A minibinder against an SCP domain-containing protein from Clytia hemisphaerica

An isoleucine on a loop of the target lies among several hydrophobic side chains of the starting binder, with charged residues nearby. The target is an SCP domain-containing protein from Clytia hemisphaerica, possibly just one domain of it, and the binder has 64 residues. All structures and outcomes here are computed, with a model rather than an experiment deciding each comparison.

Target sequence: MGAKEWAENMLETGMRHSSQEERKNAGENLYYDAGTASVGGTPCQRASDSWYREALRYNFNTGKGSGVLHFTQMVWKSTTKVGCGVSKGQVRGMETTYVCCRYQPAGNMIGSETKNVMKLKDGMSVQDAVKEDPWKTNKRNSLHKNAKKMTKSGKRNVL

Starting binder: MIIYIEYTNPEGSEDFTPVLIKDFKEKYKDMTKEEFKKDIKELESDYNEEVLNKLYKVFLKIKQ

Predicted structure:
Amino acid sequence: MGAKEWAENMLETGMRHSSQEERKNAGENLYYDAGTASVGGTPCQRASDSWYREALRYNFNTGKGSGVLHFTQMVWKSTTKVGCGVSKGQVRGMETTYVCCRYQPAGNMIGSETKNVMKLKDGMSVQDAVKEDPWKTNKRNSLHKNAKKMTKSGKRNVL
Amino acid sequence: MIIYIEYTNPEGSEDFTPVLIKDFKEKYKDMTKEEFKKDIKELESDYNEEVLNKLYKVFLKIKQ
């Protein structure tokens, strides 16, 4: 089952990772939004913006951060292939979007972070990188924040 | 040289974390169990005690 098919499957099962066997040991980033959280950009932009903004919490010198593993997988040096799929459907009366991206070889190998998450170029801050990457989010896209779940009229989360 | 340590997510789905043995051994070789678990928890705060203990058991086997 590829990334597209898994995104479609989540319309029925809810947001959950595929098994190690099903994704053939690929890394996997998941995202969803629903209702009012589905505004602003394409599904891929919203997902990548949410994942990449985790860089603001990442320490490039120590390889640590709180809730950073979607970002670290996205930029993982030894990962050479990425494939993504998007699904849309009505879930519990709300228009819901799922995004599934898979990464081969999987990143986020414990202990290998500083070798695979490269420091930014001299003179560039994480804030600059977030603004200049076509996948990155600015402050106006706050509806894509995975830490702020709008559980009443709009929902968004990553996994 | 890469192994995959399987665990169950809090929502019940199965997942794994990859480890490059060389890097894993080098980073943690001089840490106590508590230092190891604390360091991993800072990397991924959603790991519960069961996952952390499993990771440490795998580390001990690799360290041999």

That isoleucine is target Ile110. The binder's second strand runs alongside it and forms a backbone hydrogen bond to it through Pro18. Each candidate is one mutation of the working design, the best binder so far, and is compared with it.

Candidate 1. V58I lengthens a side chain in the binder's third helix, where Val58 has no steady target contact. Predicted binding by the V58I variant falls far below that of the working design. No reliable pose emerges, and the contacts do not explain why. Val58 stays.

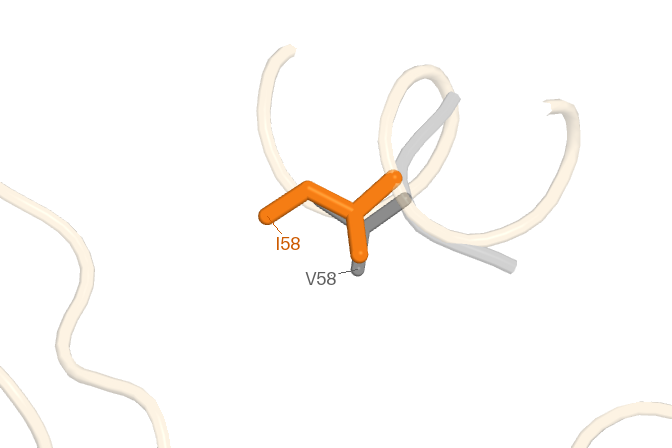
Close-up of V58I with no target residue near enough to draw; in the close-ups, the old side chain is gray, the new one orange and target residues blue. These views use one predicted model apiece and draw its polar contacts as dashes; a bond that most other predictions lack is treated as absent in the text.

Candidate 2. F16L replaces a second-strand ring that rests against target Gln20, Arg23 and Asn25. For F16L, predicted binding is much lower, and the complex becomes uncertain. A flat aromatic face probably covers these polar side chains better than branched leucine can. Phe16 is kept.

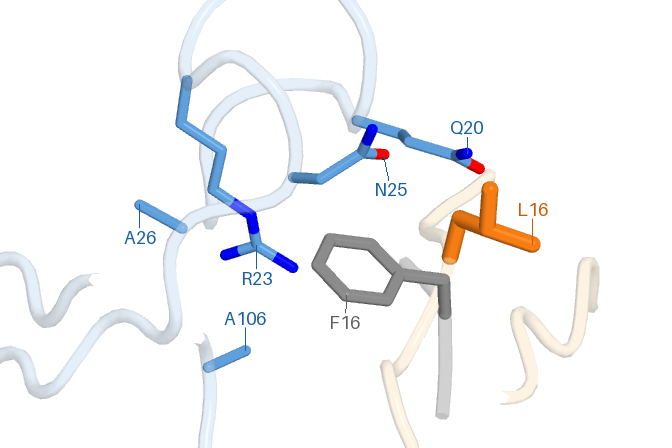
F16L laid onto the earlier pose, with target Gln20, Arg23, Asn25, Ala26 and Ala106.

Candidate 3. Y28L changes a first-helix tyrosine that lies against target Ile110. With this mutation, the binder is expected to bind far less strongly, and the model cannot place it reliably. Leucine may lack the reach or shape of the ring, whether at the interface or within the binder's fold. The mutation is dropped.

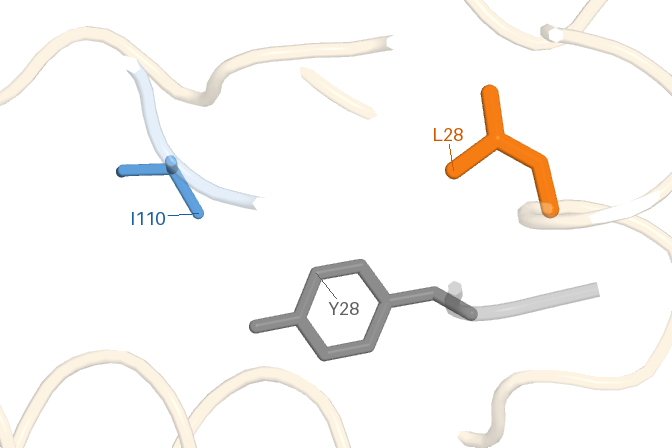
Y28L laid onto the earlier pose, with target Ile110.

Candidate 4. D23L alters the first helix, where Asp23 hydrogen-bonds to target Ser112 and forms a salt bridge with Lys115. The D23L mutant looks like a large step backward in predicted binding. Its placement is unresolved, but leucine can make neither polar interaction, which plausibly accounts for the loss. Asp23 remains.

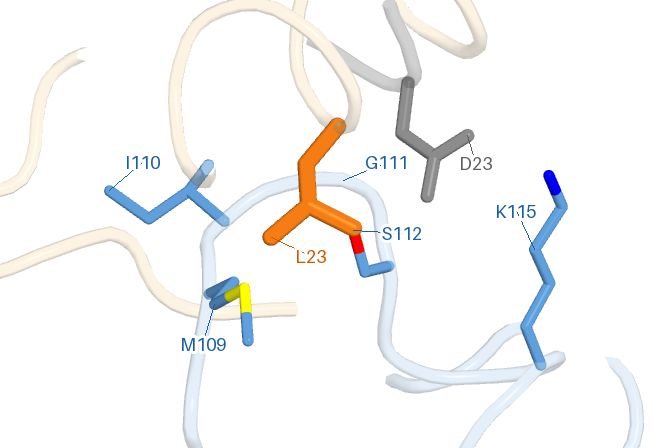
D23L laid onto the earlier pose, with target Met109, Ile110, Gly111, Ser112 and Lys115.

Candidate 5. K27E reverses a charge one helical turn further on, where Lys27 touches target Gly111 and pairs with Glu113. If K27E is introduced, binding is predicted to weaken sharply. No dependable complex results, probably because an attractive pair gives way to neighbouring negative charges. Lys27 is retained.

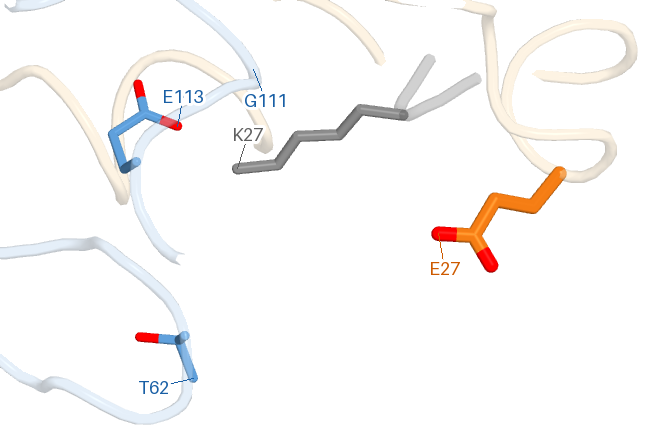
K27E laid onto the earlier pose, with target Thr62, Gly111 and Glu113.

Candidate 6. D15W puts a large ring in the second strand, where Asp15 leans on target His17 and forms a salt bridge with Arg23. Modelled binding by the D15W variant trails the working design by a wide margin. The pose is uncertain; lost charge and added bulk could both contribute. Asp15 stays.

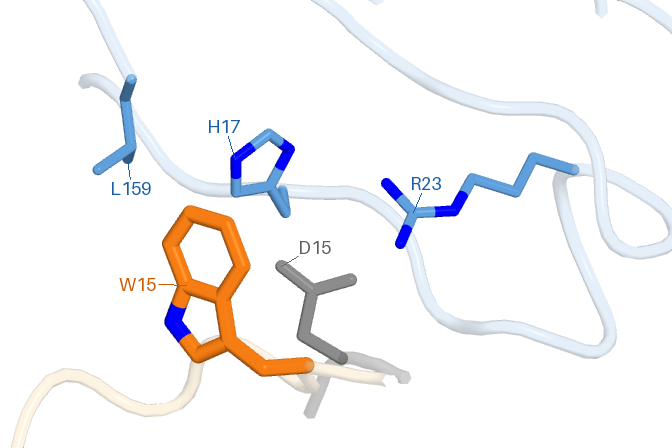
D15W laid onto the earlier pose, with target His17, Arg23 and Leu159.

Candidate 7. S13T adds a methyl group to a second-strand serine that only grazes target Arg16 and His17. For S13T, predicted binding holds steady. Thr13 has no lasting target contact, so a small polar substitution seems to cost little at this edge. It is not adopted.

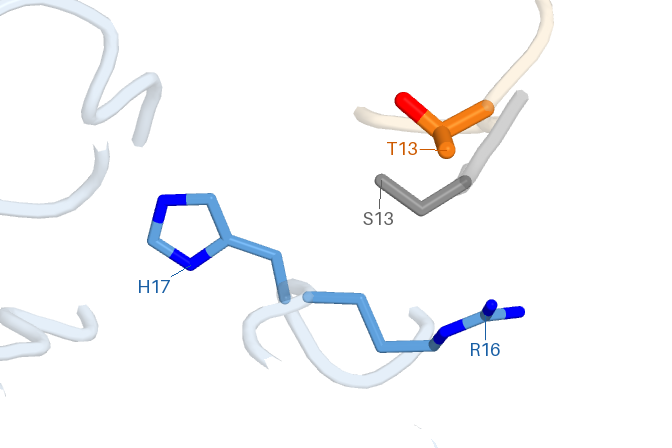
S13T with target Arg16 and His17.

Candidate 8. F24A removes a first-helix ring that presses on target Ile110. Mutated this way, the binder is expected to bind much less strongly, with no trustworthy pose. Alanine presumably leaves a gap in the hydrophobic surface that receives the isoleucine. Phe24 is kept.

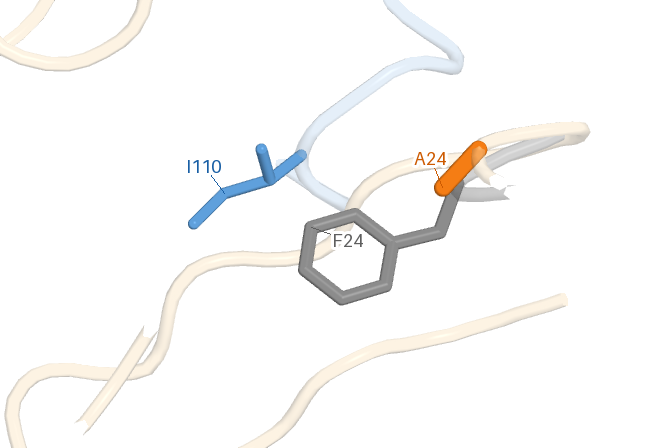
F24A laid onto the earlier pose, with target Ile110.

Candidate 9. D15E lengthens by one methylene the acid that meets target His17 and Arg23. The D15E mutant looks like a step backward in modelled binding, though a smaller one than D15W. Again the binder cannot be placed with confidence. The two substitutions suggest that charge helps here, but that aspartate's short reach also matters. Asp15 remains.

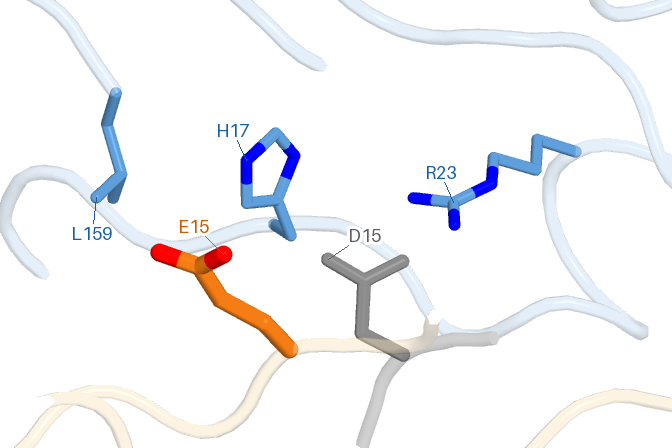
D15E with target His17, Arg23 and Leu159.

Candidate 10. L20D exchanges a hydrophobic second-strand residue for an acid, where Leu20 just brushes target Met109 and Ser112. If L20D is introduced, binding is predicted to improve. Asp20 touches the same residues just as lightly, so the contacts do not account for the gain; a polar group may simply suit this margin better. L20D enters the working design.

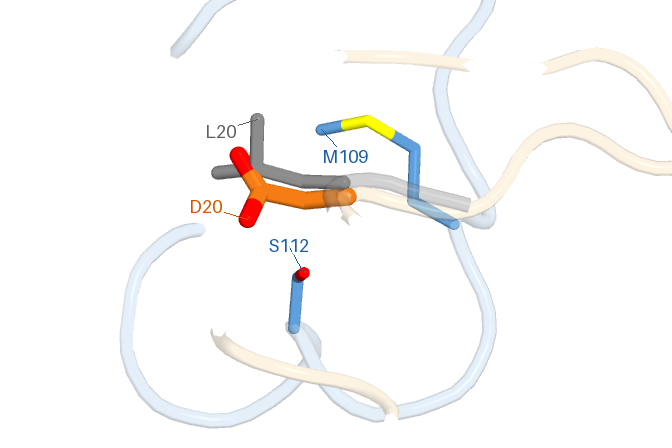
L20D with target Met109 and Ser112.

Candidate 11. E6L removes a charge from the first strand, where Glu6 rests on target Gln20. Predicted binding by the E6L variant resembles that of the working design. Leu6 scarcely reaches Gln20, which suggests that this contact contributes little. The working design is unchanged.

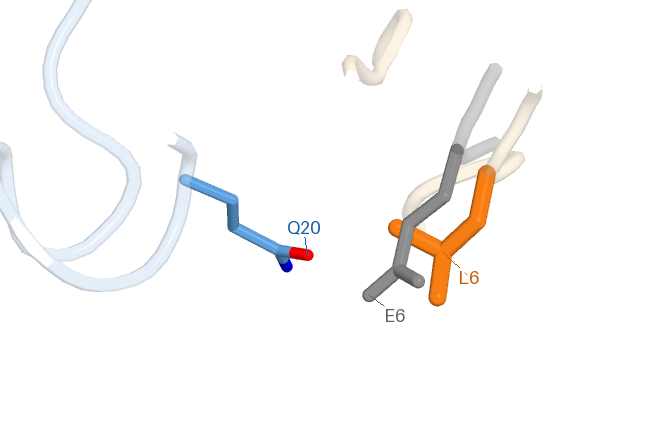
E6L with target Gln20.

Candidate 12. S13L places a larger, nonpolar side chain where binder Ser13 now skims only target Arg16. For S13L, computed binding is lower. Leu13 finds no steady partner, and elsewhere binder Glu44 loses contact with target Leu69. Since threonine is tolerated, this edge may prefer a small polar residue, although the distant change has no clear cause. Ser13 stays.

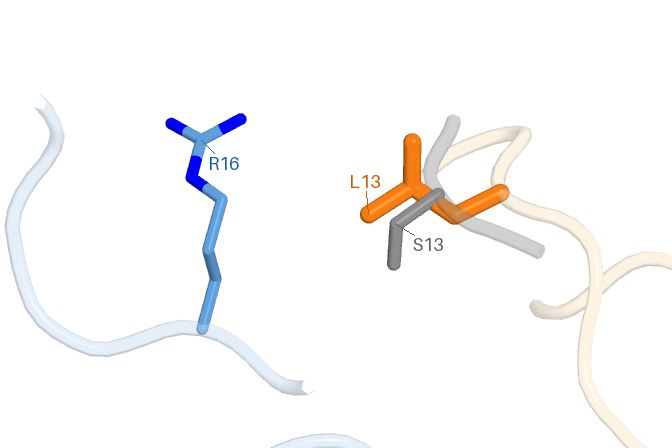
S13L with target Arg16.

Candidate 13. F24D puts an acid in place of the binder ring that meets target Ile110. So mutated, the binder is expected to bind far less strongly, and no reliable arrangement is found. Like alanine, aspartate gives up the hydrophobic cover, and its charge would probably be costly to bury. The mutation is discarded.

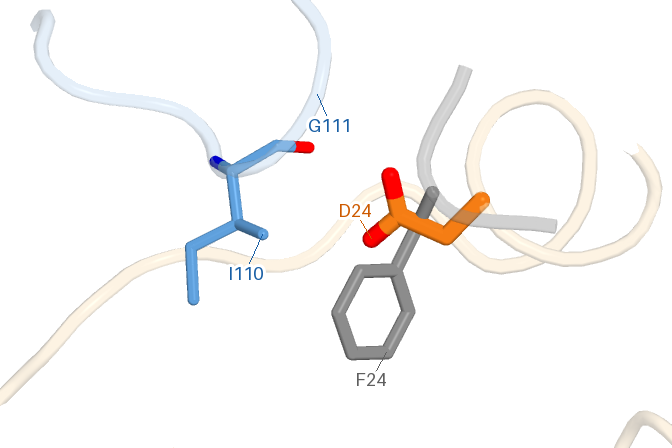
F24D with target Ile110 and Gly111.

Candidate 14. L43D changes the second helix, where Leu43 now lies against target Leu69 and Glu113. The L43D mutant looks like a setback in predicted binding. Asp43 forms a salt bridge with target Lys64, but loses the Leu69 contact and sits near the like charge of Glu113. These costs apparently outweigh the new pair. Leu43 is retained.

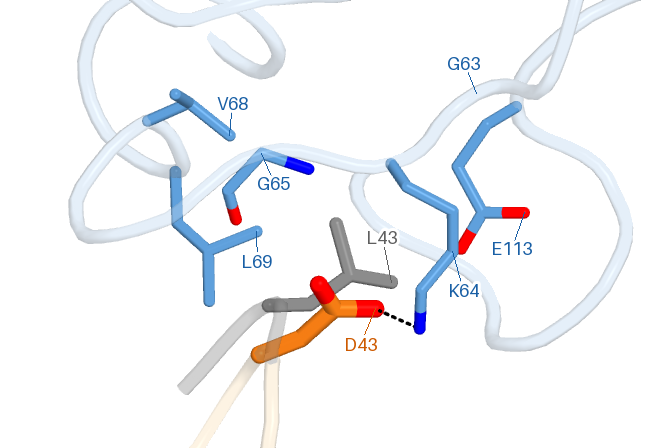
L43D with target Gly63, Lys64, Gly65, Val68, Leu69 and Glu113.

Candidate 15. L43F enlarges the same binder leucine, beside target Leu69 and Glu113, into a ring. If L43F is introduced, binding is predicted to weaken greatly. Phe43 keeps those neighbours and adds target Gly63, Lys64 and Val68, while binder Glu42 gains packing against Lys64. More contact need not mean a better fit: the ring may crowd a space suited to leucine, which stays.

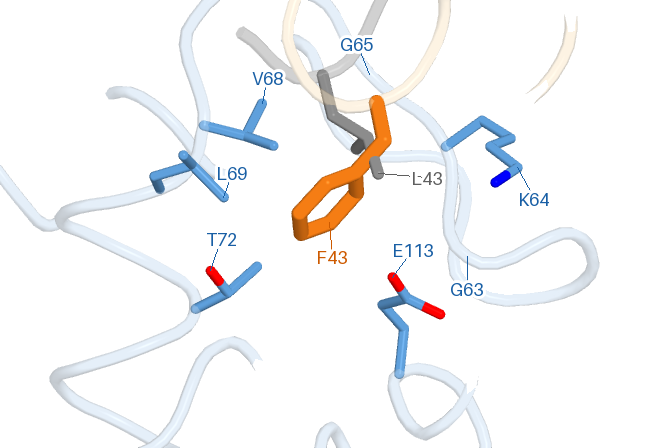
L43F with target Gly63, Lys64, Gly65, Val68, Leu69, Thr72 and Glu113.

Candidate 16. F24V substitutes a small branched hydrocarbon for the ring against target Ile110. Modelled binding by the F24V variant trails that of the working design, though the drop is milder than with alanine or aspartate. Val24 still touches Ile110; binder Asp20 settles against target Met109, and binder Glu6 leaves target Gln20. The series suggests that both hydrophobicity and size count. Phe24 remains.

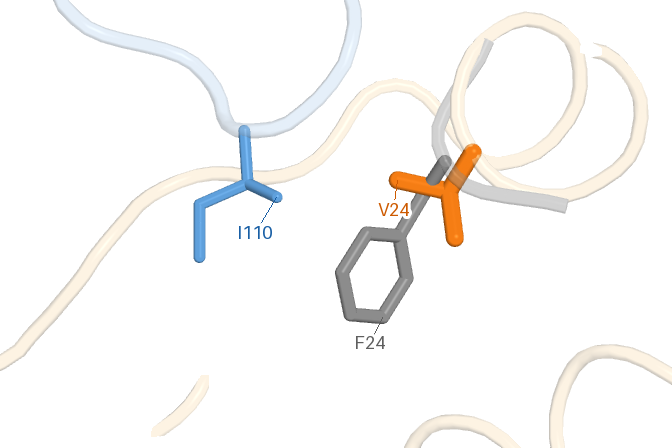
F24V with target Ile110.

Candidate 17. V58I is tried again, now alongside Asp20, with third-helix Val58 still making no steady target contact. For V58I in this background, predicted binding is higher. Ile58 also stays clear of the target, but binder Glu11, Ser13 and Phe16 gain contacts with target Arg16, His17 and Ala106, respectively. Binder Glu6 leaves target Gln20, and binder Tyr28 and Ile40 leave target Ile110. Altered packing within the binder may shift its seating, though the contacts do not explain the reversal from candidate 1. V58I joins the working design.

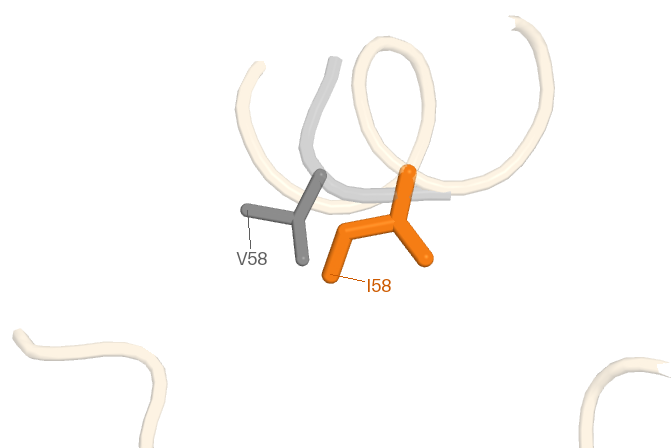
V58I with the old binder laid onto the new pose and no target residue near enough to draw.

Candidate 18. E14D shortens a second-strand acid that lightly touches target Ser18 and Ser19. With this mutation, the binder is expected to bind about as strongly as before. Asp14 grazes target His17 and Ser18. Binder Ser13 trades packing on His17 for a hydrogen bond to its backbone, and binder Leu43 reaches target Ile110, while binder Ile2 and Glu11 lose target Met109 and Arg16. The changes seem to balance, and Glu14 stays.

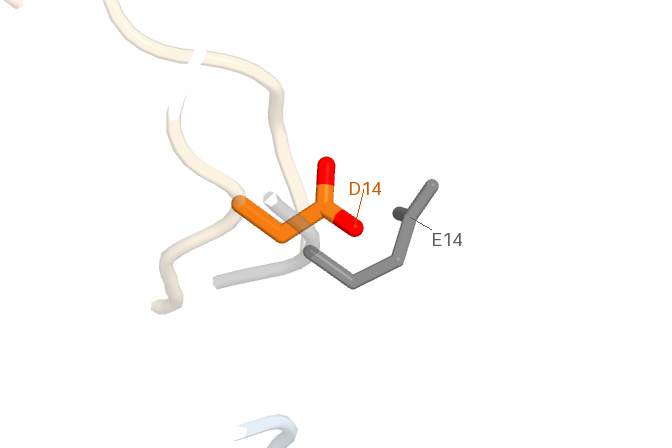
E14D with no target residue near enough to draw.

The best design is candidate 17, carrying L20D and V58I. Its predicted binding far exceeds that of the starting binder, and its interface is modelled with confidence.

Final binder: MIIYIEYTNPEGSEDFTPVDIKDFKEKYKDMTKEEFKKDIKELESDYNEEVLNKLYKIFLKIKQ

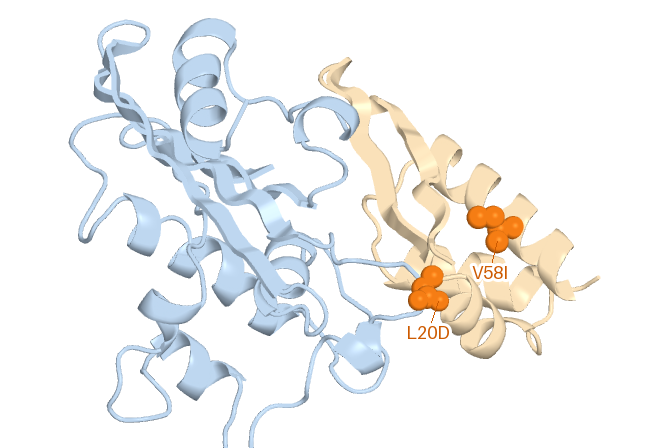
The whole final complex, with the target pale blue, the binder pale orange and the changed side chains, Asp20 and Ile58, as orange spheres.

The predictions favor hydrophobic cover for target Ile110, with a full-sized ring at binder position 24. Binder Thr17, Tyr47 and Leu55 also touch that isoleucine, and Pro18 hydrogen-bonds to its backbone, though these positions are untested. Binder Phe16 is preferred to leucine over target Gln20, Arg23 and Asn25. So is Tyr28, although it no longer touches Ile110 in the final complex.

Around this centre, the predictions favor matched charges: binder Asp15 with target Arg23, binder Asp23 with target Ser112 and Lys115, and binder Lys27 with target Glu113. Binder Asp39 and Glu42 pair with target Lys64, and binder residues 43 to 45 hydrogen-bond to the target loop from Gly65 to Val68, with leucine preferred at 43. Aspartate is favored at binder position 20, and isoleucine at 58 only in its company, while positions 6 and 14 tolerate the changes tried.

The predictions argue against shrinking the binder's rings at 16, 24 and 28, putting an acid at 24, 27 or 43, removing the acid at 23, and enlarging the side chain at 15 or 43 or placing leucine at 13.